How can a small protein grip a surface where aromatic rings lie beside acidic side chains and polar loops? Covering the rings displaces water, but any polar group buried along with them needs a new partner. The target here is a bacterial protein of the glyoxalase/bleomycin resistance protein/dioxygenase superfamily, and the design is an 88-residue minibinder.

Target: MLTSFYPVICTPRIQESRAFYTDLLGFAPTFEADWYVSLRRPGPLPYELALLDPAHPTLPEAYRTPVRGLLLNLEVEDVDAEWERLVVGEGLKPELELRDEDFGQRHFIVADPGGVLVDVITPIPPSGDFAAQYVPAGDRPEAPTRTRTGVHSARDQDPRAAMDG

Starting binder: VSRFDDDGTVPTMDSSVDDVLAWGRRIKRNSSSIAAMRGMRMMIRGELSSASATRAELMRRKQAGEEVSEEDIRLLSRQMREFREILR

Co-folded model of the target and the binder:
């Protein structure tokens, strides 16, 4: 049985990245060294991550490199409040400005000091072509070729309603 | 709630093997927190890996006929045993 799950992010910028996650993103340190920091969000759910110096010999030699191509999804209740707090208030540079996506996210993206992307997201109903694939009652503002027939998540959709429907 | 730091100074990348061993034994003896135990095991595994690689290189040089420090080989072997004991 799996008892825990958390990413370990290889970065040479341990102290800068620690400050980013603790001072801006509400994580708290649970263990700190100059080569490794473990972090946890306070609260009932075990939201954890850690930072590791890629030069540390606990890694196999072929894997001692800073992480590349990592994006962390942080789903939050109110992404507009987070934008005001992090971008307007704290002055973080957005790598993607706050916007709605047709596939059902309102989000913005910032980068940690090591180049790890943090995608701050509030889920929203899908729109445009994606709304035509998802069939809530009564909402197809434009749906060029995607008729609803789509129904219930099971589906489908199915027909109806808008069914396409 | 974590209690990792009451177990003395956490080693750095530059700390001596003796300081790492003393710290590792202290963490294990005190059984402070899950996070402190994870950090300790990660440090000790890294030190064991490094000592093992260094000893293997010295043995390779000795087998090739080079003069190597036998005292260094014995020291590394002892350190590896001490690291393994902490990890048990």
């Amino acid at each position: 049985m799996l008892t825990s799950f958390y990413p370990v992010i290889c970065t040479p910028r341990i102290q800068e990245s620690r400050a980013f996650y603790t001072d801006l993103l509400g994580f708290a340190p649970t263990f700190e060294a100059d080569w490794y920091v473990s972090l946890r969000r306070p609260g009932p759910l075990p939201y954890e991550l850690a930072l590791l110096d890629p030069a540390h010999p606990t890694l196999p030699e072929a894997y001692r490199t800073p992480v590349r191509g990592l994006l962390l999804n942080l789903e939050v209740e109110d992404v507009d409040a987070e934008w005001e707090r992090l971008v307007v208030g704290e002055g973080l540079k957005p790598e993607l400005e706050l916007r709605d996506e047709d596939f059902g996210q309102r989000h913005f993206i910032v980068a940690d000091p090591g180049g790890v992307l943090v995608d701050v997201i509030t889920p929203i109903p899908p729109s445009g072509d994606f709304a035509a694939q998802y069939v809530p009652a009564g909402d197809r503002p434009e749906a060029p070729t995607r008729t609803r027939t789509g129904v219930h998540s099971a589906r489908d959709q199915d027909p109806r309603a808008a069914m396409d429907g | 709630v974590s209690r990792f730091d009451d177990d003395g100074t956490v080693p750095t990348m530059d700390s001596s093997v003796d300081d790492v061993l003393a710290w590792g034994r202290r963490i294990k003896r005190n059984s402070s927190s899950i996070a402190a135990m994870r950090g300790m095991r990660m440090m000790i595994r890294g030190e064991l890996s490094s000592a093992s690689a260094t000893r293997a290189e010295l043995m390779r040089r000795k087998q090739a006929g080079e003069e190597v420090s036998e005292e260094d080989i014995r020291l590394l072997s002892r350190q590896m045993r001490e690291f393994r004991e902490i990890l048990r």

All structures are computed, and every verdict on binding is a prediction drawn from a modelled interface, not a measurement. Each round alters the parent, the best design so far. Residues belong to the binder unless assigned to the target.

Problem 1. Trp23 in helix 1 rests against target Phe31, and Met42 in helix 2 against target Trp35, Tyr36 and Thr58. What does W23F+M42R do?

Solution. The variant is predicted to bind far worse, with no reliable placement on the target. Burying a charge at 42 is a plausible cause, though the smaller ring at 23 may contribute.

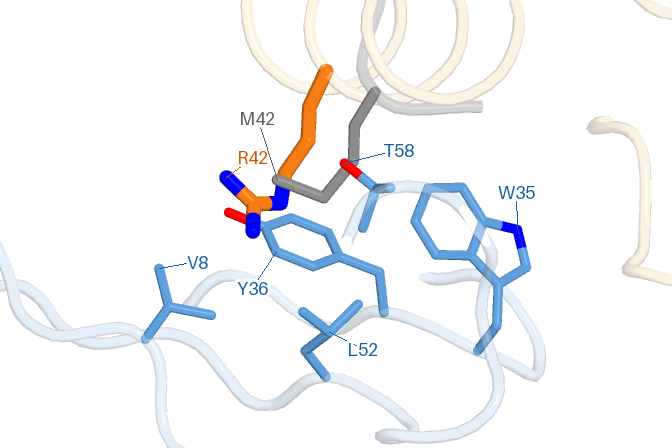
M42R beside target Trp35, Tyr36 and Thr58, with the old side chain gray, the new one orange and target residues blue. Each close-up shows one of several predicted models, with close polar atoms joined by dashes; the text follows the consensus of the predictions, so the two can differ.

Problem 2. Met42 covers the target's Trp35 and Tyr36, while Ser49 only grazes target Pro57. How does M42L+S49N fare?

Solution. The modelled interface improves, making this the parent. Leu42 keeps methionine's partners and Asn49 hydrogen-bonds to the backbone of target Pro57, although Phe4 leaves target Thr30 and Phe31. Either the amide's longer reach or leucine's lower flexibility could explain the gain.

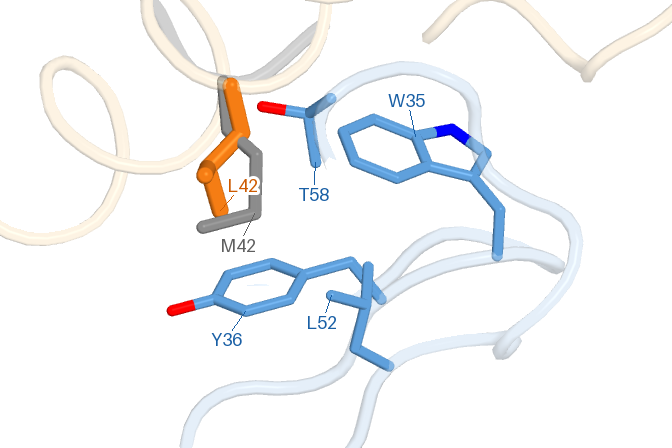
M42L with target Trp35, Tyr36 and Thr58.

Problem 3. Gly46 in helix 2 lightly touches the target loop at His56, Pro57 and Thr58. What follows from G46Y?

Solution. Predicted binding is much weaker, and no dependable pose emerges. The helix probably passes too close to this loop to admit a ring.

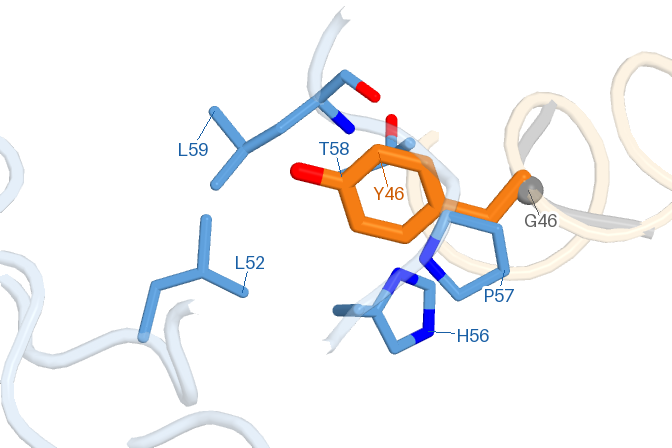
G46Y laid onto the parent's pose, near target His56, Pro57 and Thr58.

Problem 4. Arg38 forms a salt bridge with target Glu48, hydrogen-bonds to target Ser4 and Tyr6, and lies against that tyrosine. What is the effect of R38M?

Solution. The modelled interface deteriorates sharply, leaving the binder's position uncertain. Methionine mimics arginine's greasy stem but lacks the charged, hydrogen-bonding tip that this polar patch seems to need.

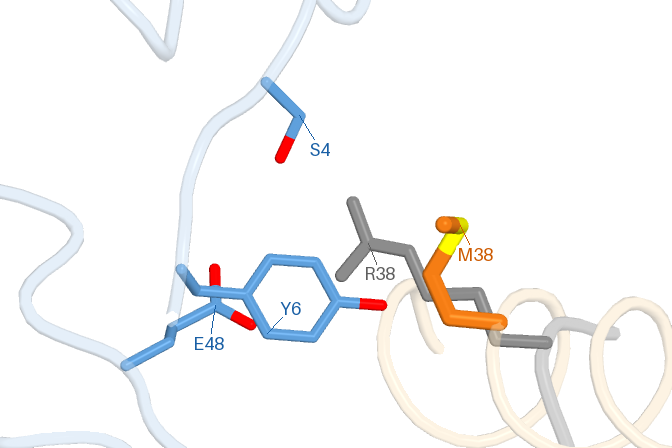
R38M with target Ser4, Tyr6 and Glu48.

Problem 5. Val10, in a loop, contacts target Phe31 and Ala33, and Leu42 meets target Trp35, Tyr36 and Thr58. What happens with V10A+L42Q?

Solution. This pair is predicted to bind far more weakly and cannot be placed with confidence. Both substitutions remove hydrophobic surface facing aromatic rings, so either could be responsible.

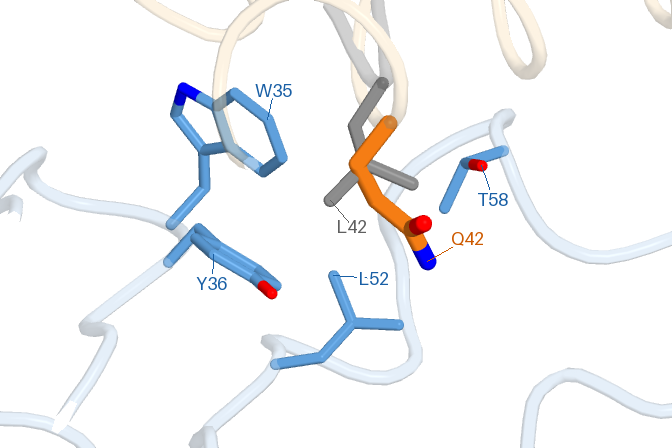
L42Q beside target Trp35, Tyr36 and Thr58.

Problem 6. Neither Asp19 in helix 1 nor Ser33 in a loop touches the target consistently. How does D19E+S33N compare?

Solution. It is predicted to bind better, and both substitutions carry forward. The new residues also lack steady target contacts, though Ala36 now meets target Phe31. The contacts offer no direct explanation.

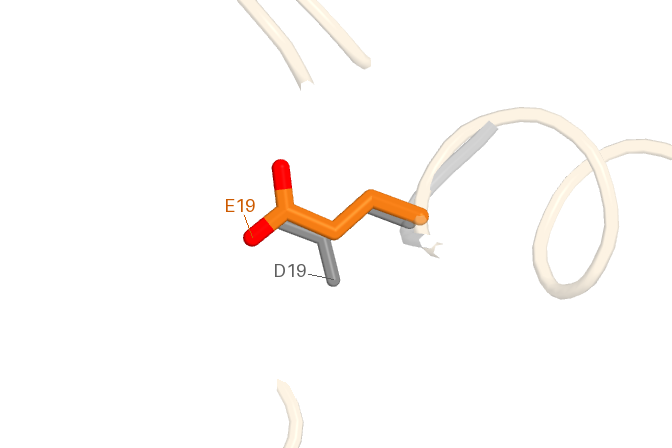
D19E, with no target residue near enough to draw.

Problem 7. Arg38 still engages target Ser4, Tyr6 and Glu48. What comes of R38Q?

Solution. The variant is predicted to bind much worse. Gln38 merely brushes target Tyr6, and Arg45 loses its hydrogen bond to target Thr58. Taken with methionine, this suggests that position 38 needs arginine's charge and reach.

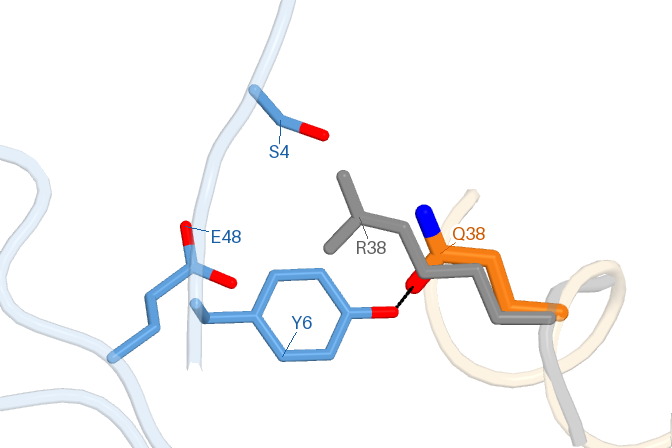
R38Q near target Ser4, Tyr6 and Glu48.

Problem 8. Leu42 sits against target Trp35 and Tyr36, its backbone hydrogen-bonded to target Thr58. Asn49 bonds to the backbone of target Pro57. What does L42F+N49S do?

Solution. Predicted binding falls steeply, with no trustworthy pose. A rigid phenyl ring may crowd the target's aromatics, but its effect cannot be separated from shortening residue 49.

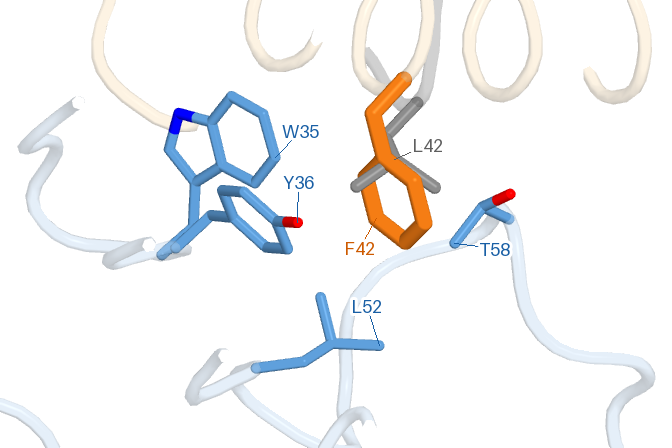
L42F with target Trp35, Tyr36 and Thr58.

Problem 9. Ala36 in helix 2 touches target Phe31, and Leu42 covers target Trp35 and Tyr36. How does A36I+L42S fare?

Solution. It is predicted to bind far worse, and its placement is unresolved. Serine would leave the rings poorly covered, while isoleucine may be too bulky at 36.

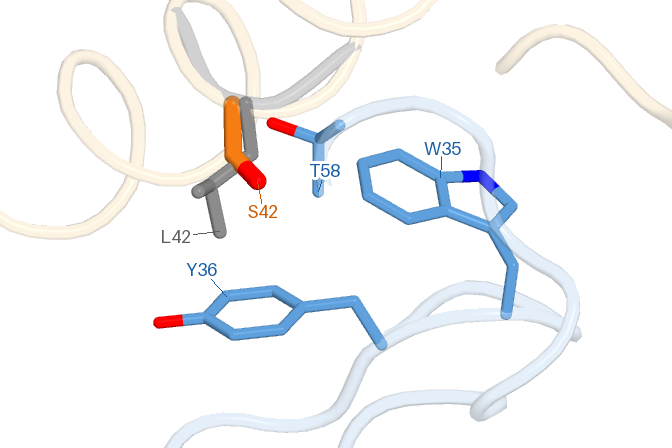
L42S laid onto the parent's pose, beside target Trp35, Tyr36 and Thr58.

Problem 10. Gly39 in helix 2 skims target Phe31, Trp35 and Tyr36, as Gly46 skims target His56, Pro57 and Thr58. What follows from G39A+G46L?

Solution. The modelled interface deteriorates greatly, and no reliable complex emerges. Crowding at 46 would fit the earlier tyrosine result, but this round cannot reveal what Ala39 does alone.

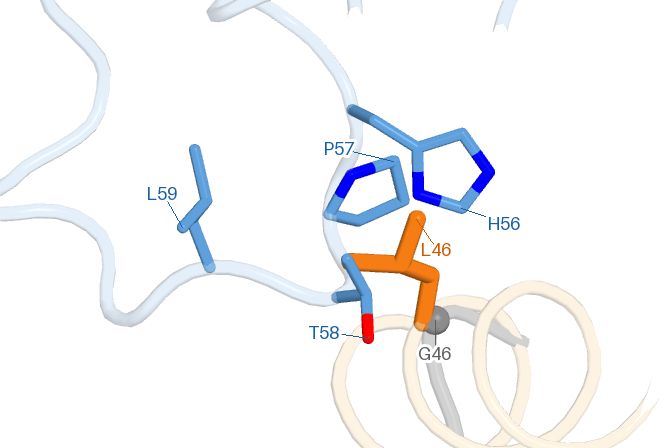
G46L laid onto the parent's pose, near target His56, Pro57 and Thr58.

Problem 11. From helix 2, Arg45 hydrogen-bonds to target Thr58 and Asn49 to the backbone of target Pro57. What happens with R45Q+N49S?

Solution. The design is predicted to bind much more weakly. Ser49 keeps the bond and Ser50 gains contact with target Pro57, but Gln45 scarcely reaches target Thr58. Ala36 leaves target Phe31, and the hydrogen bonds from Arg38 to target Tyr6 and Leu42 to target Thr58 disappear. Losing Arg45 seems the likelier cause.

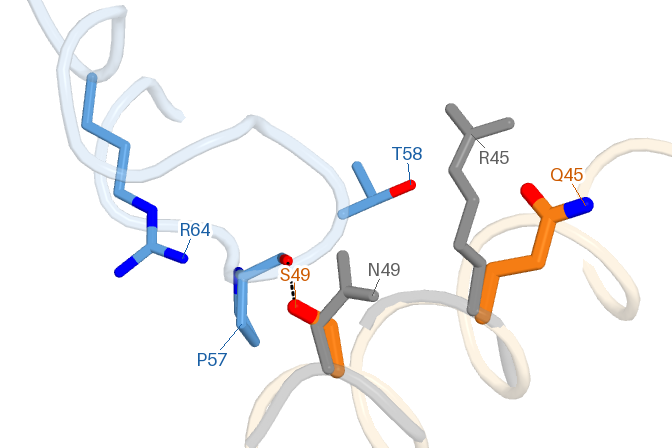
R45Q+N49S with target Pro57, Thr58 and Arg64.

Problem 12. The parent's Arg45 bonds to target Thr58. What does R45M do alone?

Solution. Predicted binding is far worse. Met45 hardly touches target Thr58, and Leu42 loses its backbone bond there. Val10 also parts from target Ala33, and Ala36 from target Phe31. Arginine's long, polar side chain may help seat the whole helix.

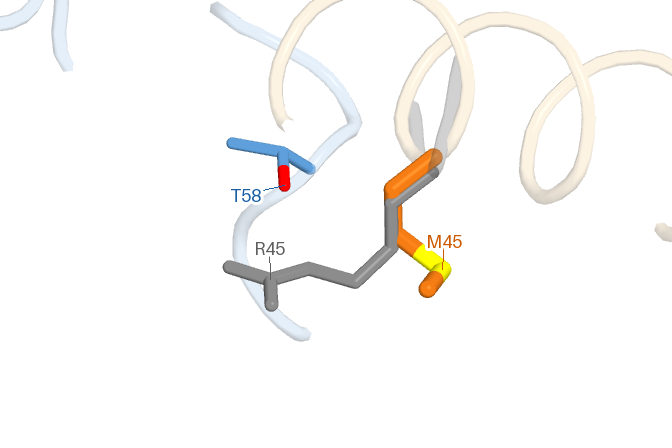
R45M beside target Thr58.

Problem 13. Gly39 grazes the target's aromatic cluster, and Arg45 holds target Thr58. How does G39A+R45Q compare?

Solution. Predicted binding is about the same, so the parent stays. Ala39 nestles against target Phe31 and Tyr36, and the Met13 backbone bonds to target Asp34. Residues 42 and 45 lose their bonds to target Thr58, and Ala36 leaves target Phe31. A gain at 39 may offset a loss at 45.

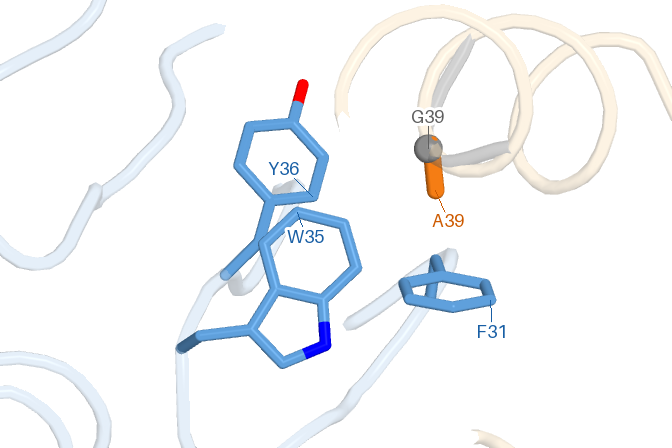
G39A with target Phe31, Trp35 and Tyr36.

Problem 14. Gly39 still makes only faint contact with target Phe31, Trp35 and Tyr36. What does G39A do by itself?

Solution. The variant is predicted to bind more tightly and becomes the parent. Ala39 presses on target Phe31 and Tyr36, although Ala36 loses contact with the former. The methyl group probably fills a small hydrophobic gap, and alanine also favors a helix more than glycine does. This points to Leu46 and Gln45 as the liabilities in rounds 10 and 13.

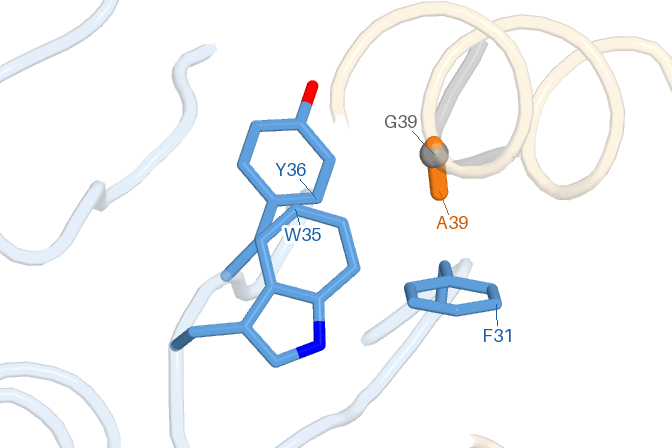
G39A near target Phe31, Trp35 and Tyr36.

Problem 15. Thr12, in a loop, rests on target Asp34, while Arg45 bonds to both backbone and side chain of target Thr58. What comes of T12S+R45Q?

Solution. The modelled interface deteriorates markedly. Ser12 only brushes target Asp34 and Trp35, and residues 42 and 45 lose their bonds to target Thr58, though Met13 gains contact with target Asp53. Glutamine again appears too short, and losing threonine's methyl may add to the cost.

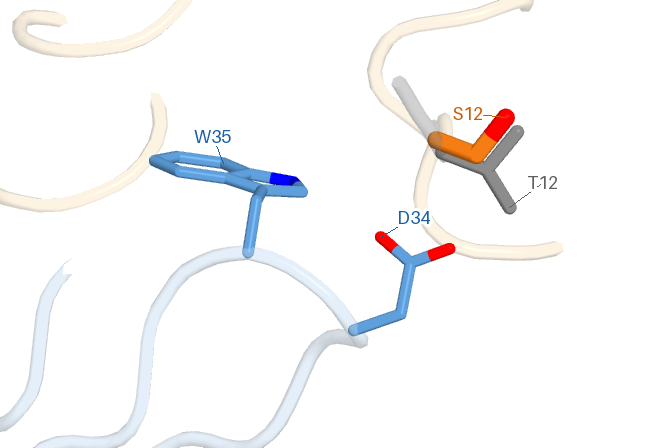
T12S beside target Asp34 and Trp35.

The best design comes from round 14. It carries D19E+S33N+G39A+M42L+S49N and is predicted to bind far better than the start, with a confidently modelled interface.

Final binder: VSRFDDDGTVPTMDSSVDEVLAWGRRIKRNSSNIAAMRAMRLMIRGELNSASATRAELMRRKQAGEEVSEEDIRLLSRQMREFREILR

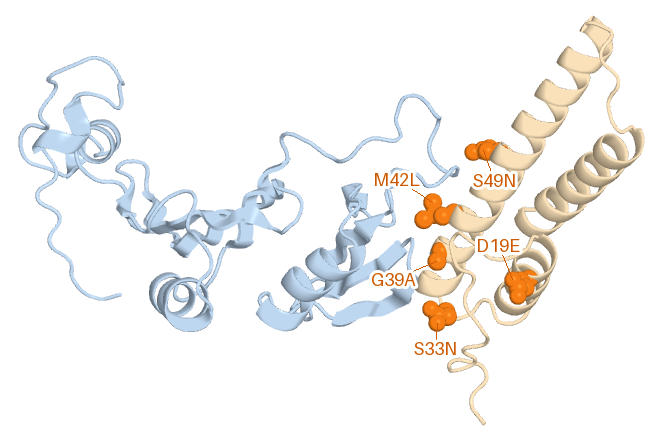
The final complex, with the target pale blue, the binder pale orange and side chains that differ from the start as orange spheres.

The predictions favor a helix that fits closely over the target's Phe31, Trp35 and Tyr36, with alanine at 39 and a medium-sized aliphatic side chain such as leucine at 42. Val10, Met13, Trp23 and Met43 complete this hydrophobic cover. Long polar side chains flank it: Arg38 for target Glu48 and Tyr6, and Arg45 for target Thr58. Asn49 adds a bond to the target's backbone, though its benefit, like those of Leu42, Glu19 and Asn33, is never isolated.

The models argue against replacing either arginine with methionine or glutamine, and against bulk in place of Gly46. Charged, polar and aromatic residues at 42 also look unfavorable, although each is seen only alongside another substitution.